The site on this (2Fe-2S)-binding protein from a Deltaproteobacteria bacterium poses a problem of mixed chemistry. Glutamates lie among small nonpolar patches and exposed backbone, so a binder has to cover the hydrophobic surface without stranding a charge. The binder here is a nanobody, and its numbering, like the target's, runs sequentially along the chain. All structures and binding outcomes are computed predictions, untested by experiment.

Target: MPVRFHFPDGQECEVESYSQLNLLAHAQIAERSVQSRCGGHRECGTCRVRIESGKVNEPSAEELELLHRAGAAPGMRLACQVFPESADPAGQPVVVRVPGEKFVDARGKSRR

Starting nanobody: EVQLVESGGGLVQAGGSLRLSCVASGITLGNRALAWYRQPPGNERDWVATIAKDRTLLADSVKGRFTVSRDNAKNTLYLQMNSLEPEDTATYYCWDYRNIIWGQGTLVTVSS

The two are predicted to dock like this:
């Protein structure tokens, strides 16, 4: 089933899920952007999104360390590190909320 | 249906110890990534610890005092809390990164 994005401007879009692509790539397919100062290399922590439902891969220890150093709120993941899982034949979408807040690179972080 | 149920909370004096349990049903823990969060009264949930596939991670505020482990035979995640401080007072939750599910929580109160 699809990846469904909720953007801060109130727009929603759906993209067919591809388990080999991260959520940053899914947003690009939908012709939308998610903040990523490092270009998806798991370096900056700015591509934070909230996964509201659906099944996704588990985070690596490296992703978790970056999220916690950046002060990420509970339930957030780095979009460049999240891949939808296509194992559920019932087709439950992966629902992704893109925050409106712009995040500072983790090396010079800002918290909210 | 996936459920996480925390237990083992209670009232303890500063310097004391508690072990919290999170029993999972509907999933097999195995090497699955799971976390402990805590919510102090009137505050947001804060990350405490994660057990990931290849290592454990601890928040700086609890390093040296808390450990996280699992017992796959009992399908249970543990948080061993030693040298408890009043600032550790919170409702403690377990969290499943893959299914996006919280438990209902167990209250820990640390008196001075």

In the starting model, the binder's CDR2 faces the target helix carrying A61, E62, L64 and E65, its CDR1 meets target E58, and its CDR3 reaches target I51, P59, L64 and E85. Framework residues cover target H68 and P74. Every mutation is made on the binder and judged against the parent sequence, the best design so far.

L57->F + Y97->F on the binder: predicted binding sharply down against the parent sequence. L57 in CDR2 rests on target L64 and E65, and Y97 in CDR3 on target P59 and L64, but the mutant cannot be placed reliably. Added bulk at 57 or the missing hydroxyl at 97 could be responsible.

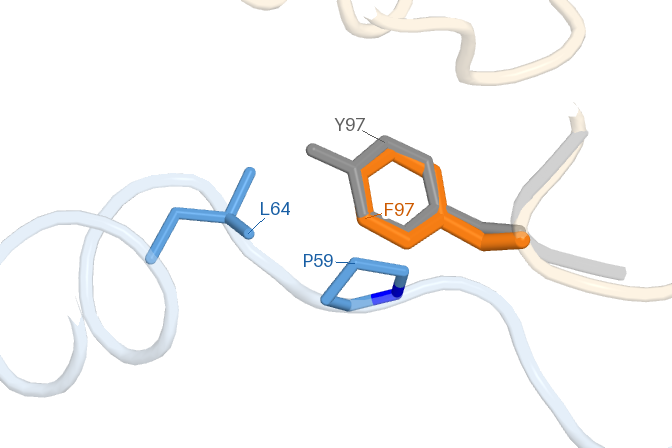
Y97->F overlaid on the earlier pose near target P59 and L64, with the old side chain gray, the new one orange and target residues blue. Here and below, any dashes link polar atoms that lie close in one sampled model; the text counts only contacts that most of the models share.

Predicted binding with N31->G holds. This CDR1 position only grazes target E58 with either residue, so the amide seems to contribute little. Binder D96 now lies close to E58, a potentially repulsive pairing. The mutant is not kept.

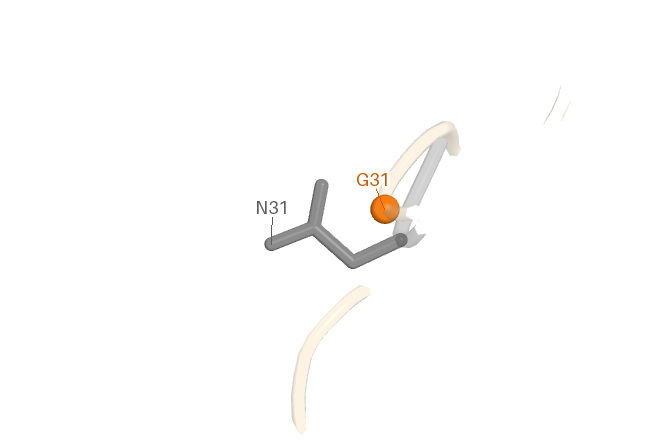
N31->G, with no target residue near enough to draw.

Judged against the parent sequence, the R32->K mutant's modelled hold on the target is looser. R32 in CDR1 has only marginal contact with target E58, yet lysine leaves the pose uncertain despite keeping the charge. The contacts do not explain the loss.

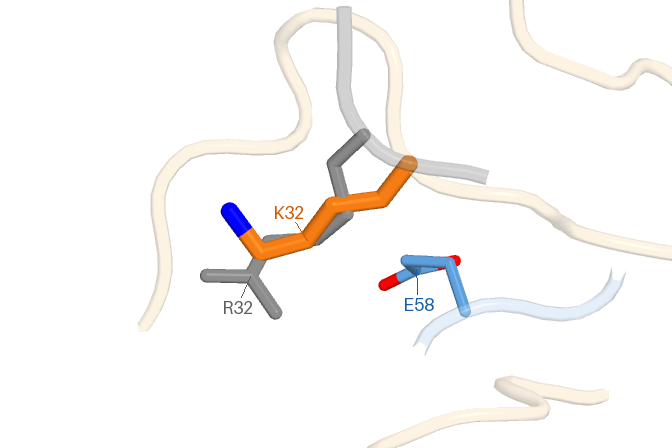
R32->K beside target E58.

Computed L29->I + N31->G against the parent sequence; the outcome is positive for binding. CDR1 position 29 has no consistent target contact before or after, and 31 still skims target E58, while binder R98 gains contact with target K55. Since N31->G alone is neutral, the isoleucine or the combination may be adjusting the loop's shape. This mutant becomes the parent sequence.

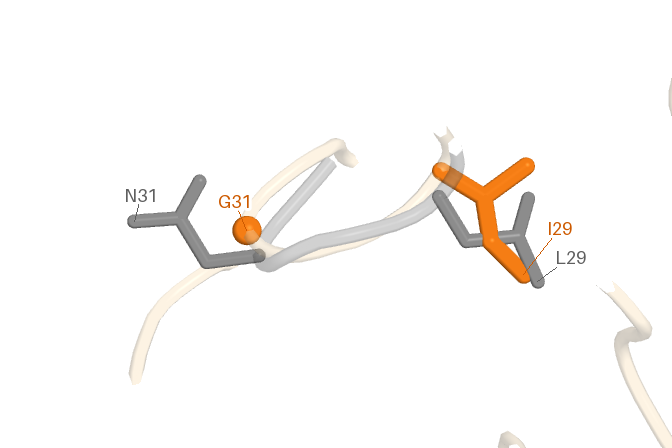
L29->I + N31->G, with no target residue within drawing range.

Owing to I100->R, the modelled complex strengthens. The CDR3 isoleucine lies against target I51, E52 and S53. Arginine keeps the I51 contact and hydrogen bonds to the backbone of target I51 and G54, probably because its long chain brings donors to exposed carbonyls.

Elsewhere, binder W47 gains a hydrogen bond to target H68 and binder A52 meets target A61, while binder R32, T50 and R98 lose their packing on target E58, L64 and K55, respectively. R100 joins the parent sequence.

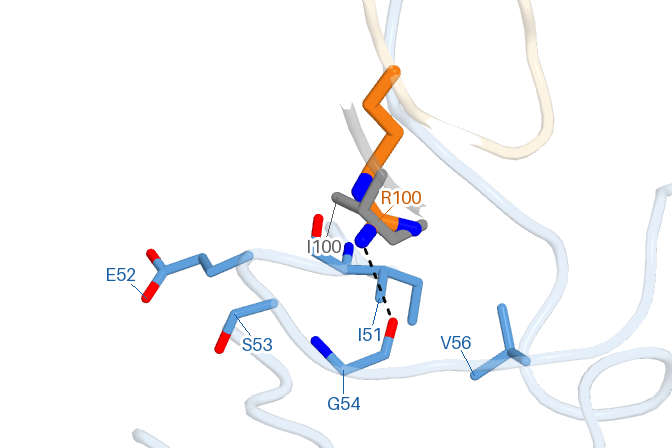
I100->R beside target I51, E52, S53, G54 and V56.

A33->L + R55->K on the binder: computed binding far down. A33 in CDR1 hydrogen bonds through its backbone to target E58, while R55 in CDR2 lies on target A61 and forms salt bridges with E62 and E65. The mutant has no dependable pose. Leucine may crowd the backbone contact, or lysine may span the glutamates less well.

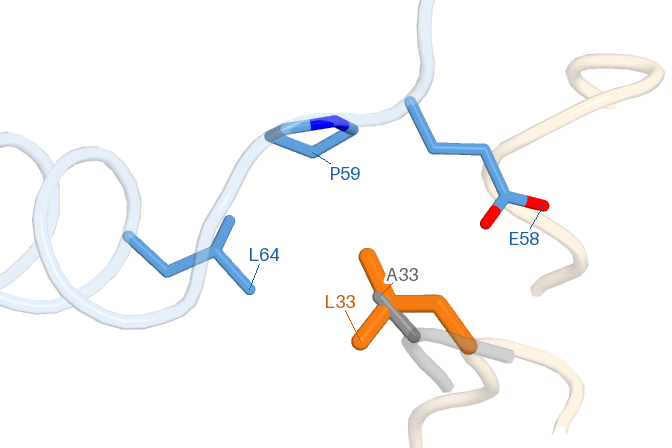
A33->L near target E58, P59 and L64.

Predicted binding with R32->N + L57->V worsens greatly. In the parent sequence, R32 brushes target E58 and L57 covers target L64 and E65; the mutant's placement is unresolved. Valine may be too short to reach the helix, but the simultaneous loss of arginine prevents assigning blame.

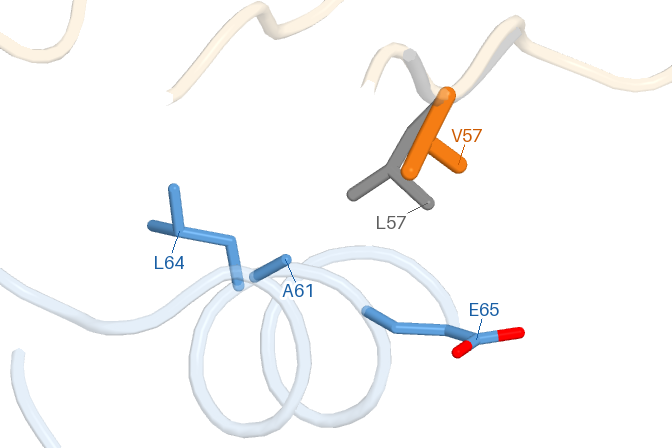
L57->V overlaid on the earlier pose near target A61, L64 and E65.

Judged against the parent sequence, the R32->L + L57->F mutant's predicted grip is much looser. The nanobody adopts a different pose, with F57 leaving target L64 and E65 for target Y18 and I29, and L32 glancing off target Q20 instead of E58. These contacts reflect relocation and say little about which mutation disrupts the original fit.

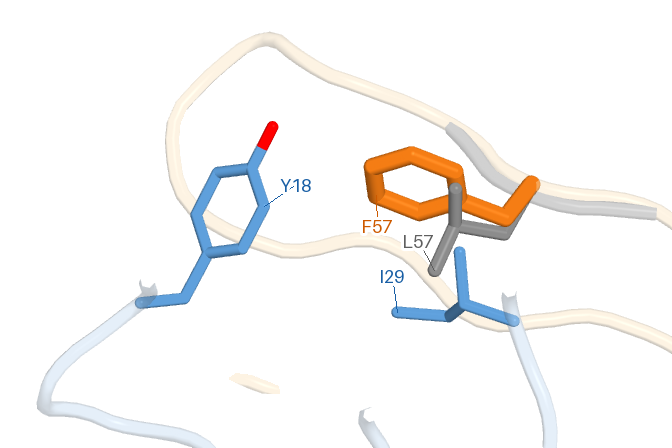
L57->F near target Y18 and I29, with the old binder overlaid on the new pose.

Computed T50->V + R55->Y; the outcome is strongly negative for binding. T50 in CDR2 only lightly touches target L64 and H68, whereas R55 pairs with target E62 and E65. No convincing pose emerges. Neutral tyrosine cannot replace those salt bridges, a plausible cause, though valine's effect is not tested separately.

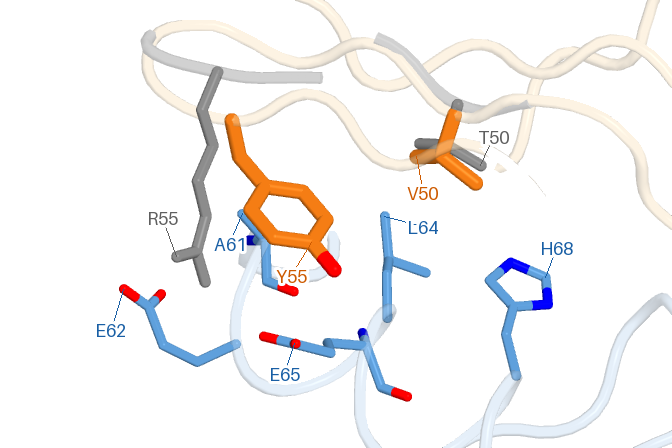
T50->V + R55->Y overlaid on the earlier pose near target A61, E62, L64, E65 and H68.

Owing to Y97->L, the predicted complex weakens severely. In this parent sequence, Y97 sits against target P59 and L64 and hydrogen bonds to target H68. With leucine, the model finds no trustworthy arrangement. Hydrophobicity alone appears insufficient, and the ring, its hydroxyl or both may be needed.

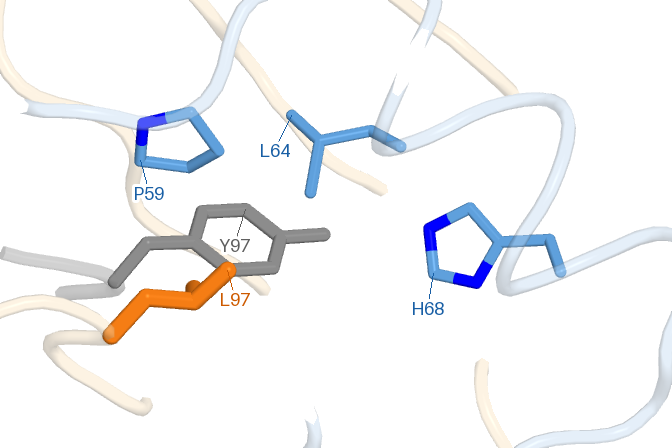
Y97->L beside target P59, L64 and H68.

R98->W on the binder: predicted binding flat. This CDR3 position trades a salt bridge with target E85 for packing against target K55, E58 and E85. Binder R32 gains a salt bridge to target E58, binder T50 regains target L64, and binder L57 takes over from A52 on target A61. Broader contact may roughly offset the lost charge pair, and the parent sequence stays.

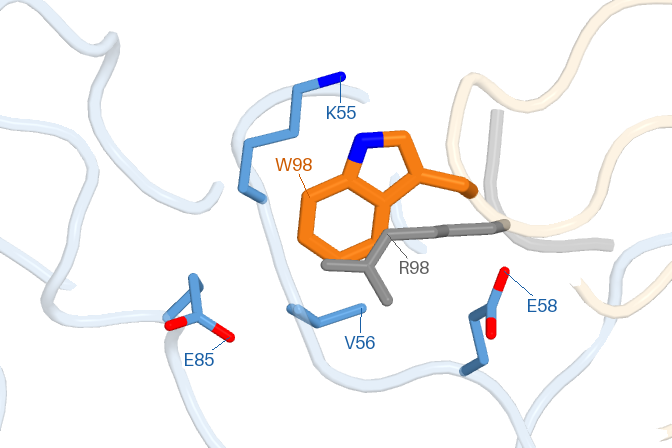
R98->W among target K55, V56, E58 and E85.

Computed binding with A52->T + R98->Y improves. T52 in CDR2 keeps alanine's contact with target A61, which binder L57 now also touches. Y98 replaces the salt bridge to target E85 with a hydrogen bond and rests against target K55 and E85. Tyrosine may combine ring packing with a polar contact that tryptophan does not make here, though threonine could equally supply the gain. Both mutations enter the parent sequence.

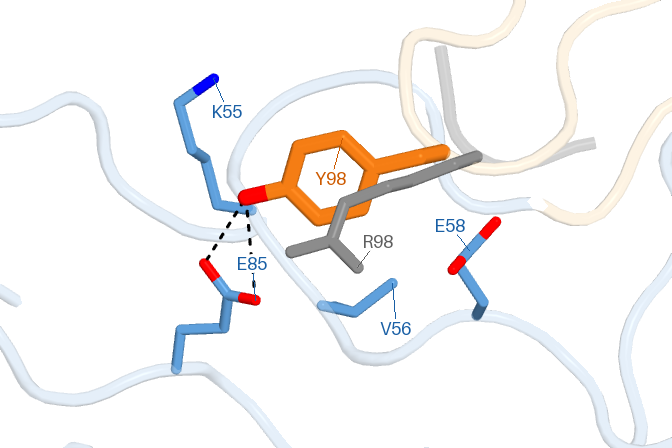
R98->Y among target K55, V56, E58 and E85.

Judged against the parent sequence, the L57->K + R100->N mutant's computed hold is far looser. L57 leans on target A61 and E65, and R100 engages the target backbone at I51 and G54; the mutant settles into no reliable pose. Lysine might seem suited to E65, but it gives up leucine's branched nonpolar surface, and asparagine may be too short for the backbone. Either could account for the drop.

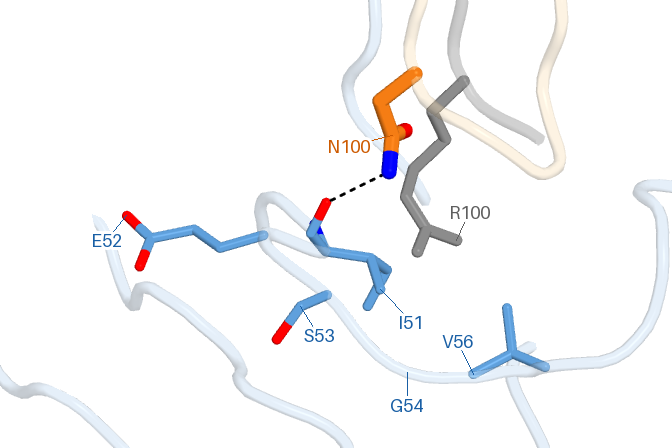
R100->N near target I51, E52, S53, G54 and V56.

Computed R100->H; the outcome is negative for binding. Histidine retains contact with target I51 and S53 and the hydrogen bond to the G54 backbone, but loses the one to I51. Binder R32 gains a salt bridge with target E58, and binder A33 and W95 meet target P59 and G75, respectively. These additions apparently fail to make up for arginine's reach and donors, so R100 stays.

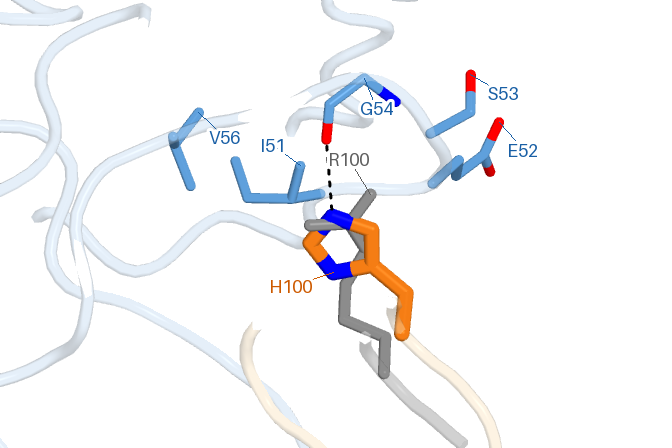
R100->H beside target I51, E52, S53, G54 and V56.

Owing to R100->M, the modelled complex weakens. Methionine still lies along target I51 and S53, but its side chain cannot donate hydrogen bonds to the backbone. Binder R32 again pairs with target E58 without rescuing the mutant. Together with isoleucine and histidine, this suggests that arginine's polar tip adds something packing cannot.

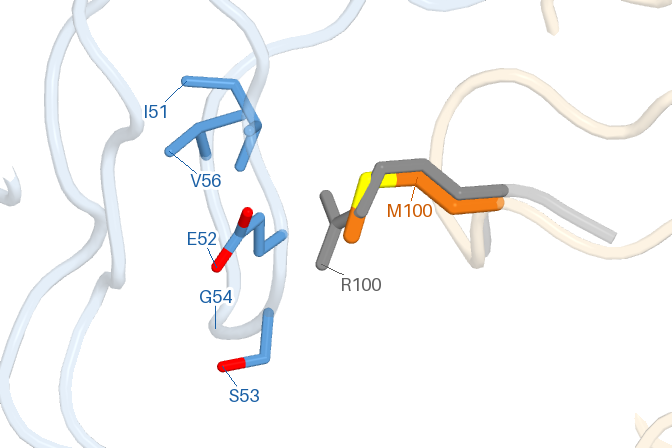
R100->M alongside target I51, E52, S53, G54 and V56.

R55->F on the binder: predicted binding steeply down. The salt bridges to target E62 and E65 vanish and the pose shifts, moving position 55 from target A61 to target L24 and A25. Binder T52 also loses A61. This single mutation supports the inference that R55 anchors CDR2 on the acidic helix.

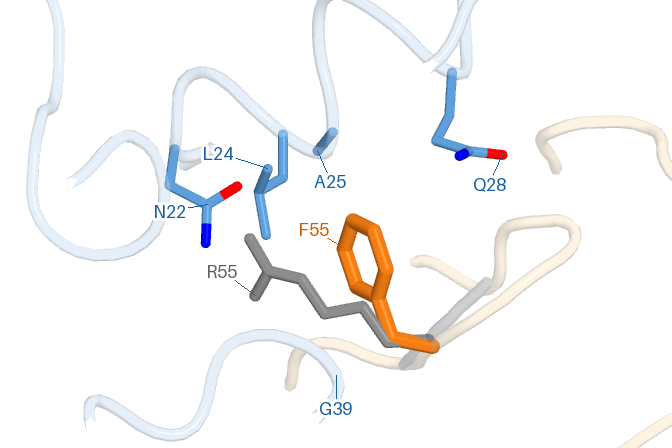
R55->F near target N22, L24, A25, Q28 and G39, with the old binder overlaid on the new pose.

The best design overall carries L29->I + N31->G + A52->T + R98->Y + I100->R. It is predicted to bind far better than the start, with a confidently modelled interface that also includes a salt bridge from framework D60 to target R111.

Final nanobody: EVQLVESGGGLVQAGGSLRLSCVASGITIGGRALAWYRQPPGNERDWVATITKDRTLLADSVKGRFTVSRDNAKNTLYLQMNSLEPEDTATYYCWDYYNRIWGQGTLVTVSS

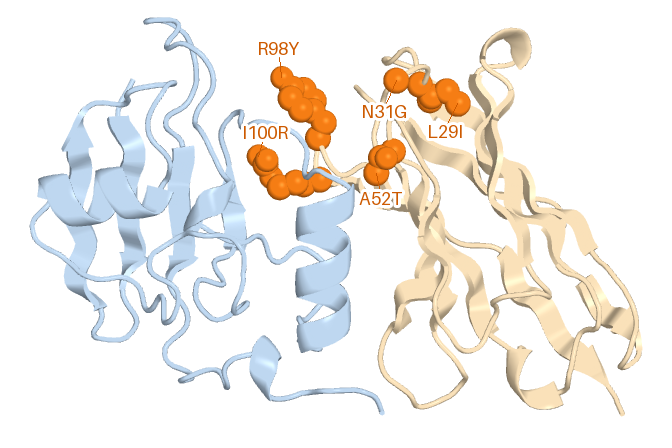
The whole final complex, with the target pale blue, the binder pale orange and side chains that differ from the start as orange spheres.

For this target, the predictions favor arginine at binder position 55, facing target E62 and E65, and arginine at 100, where a long hydrogen-bond donor can reach the backbone of target I51 and G54. They favor tyrosine at 97 over target P59 and L64. Tyrosine at 98, against target K55 and E85, does well together with threonine at 52 on target A61. The best model also keeps a small A33 at target E58, L57 against the helix, and framework W47 on target H68, with Y37 and W102 on target P74.

The predictions argue against phenylalanine at binder position 55, leucine at 97, lysine at 32, and isoleucine, histidine or methionine at 100. Replacing A33 or L57 also looks risky, although those changes are only tested alongside others. Keeping a charge or adding nonpolar contact is not enough in these models, which favor side chains that lie against the surface and deliver a polar group to a matching partner.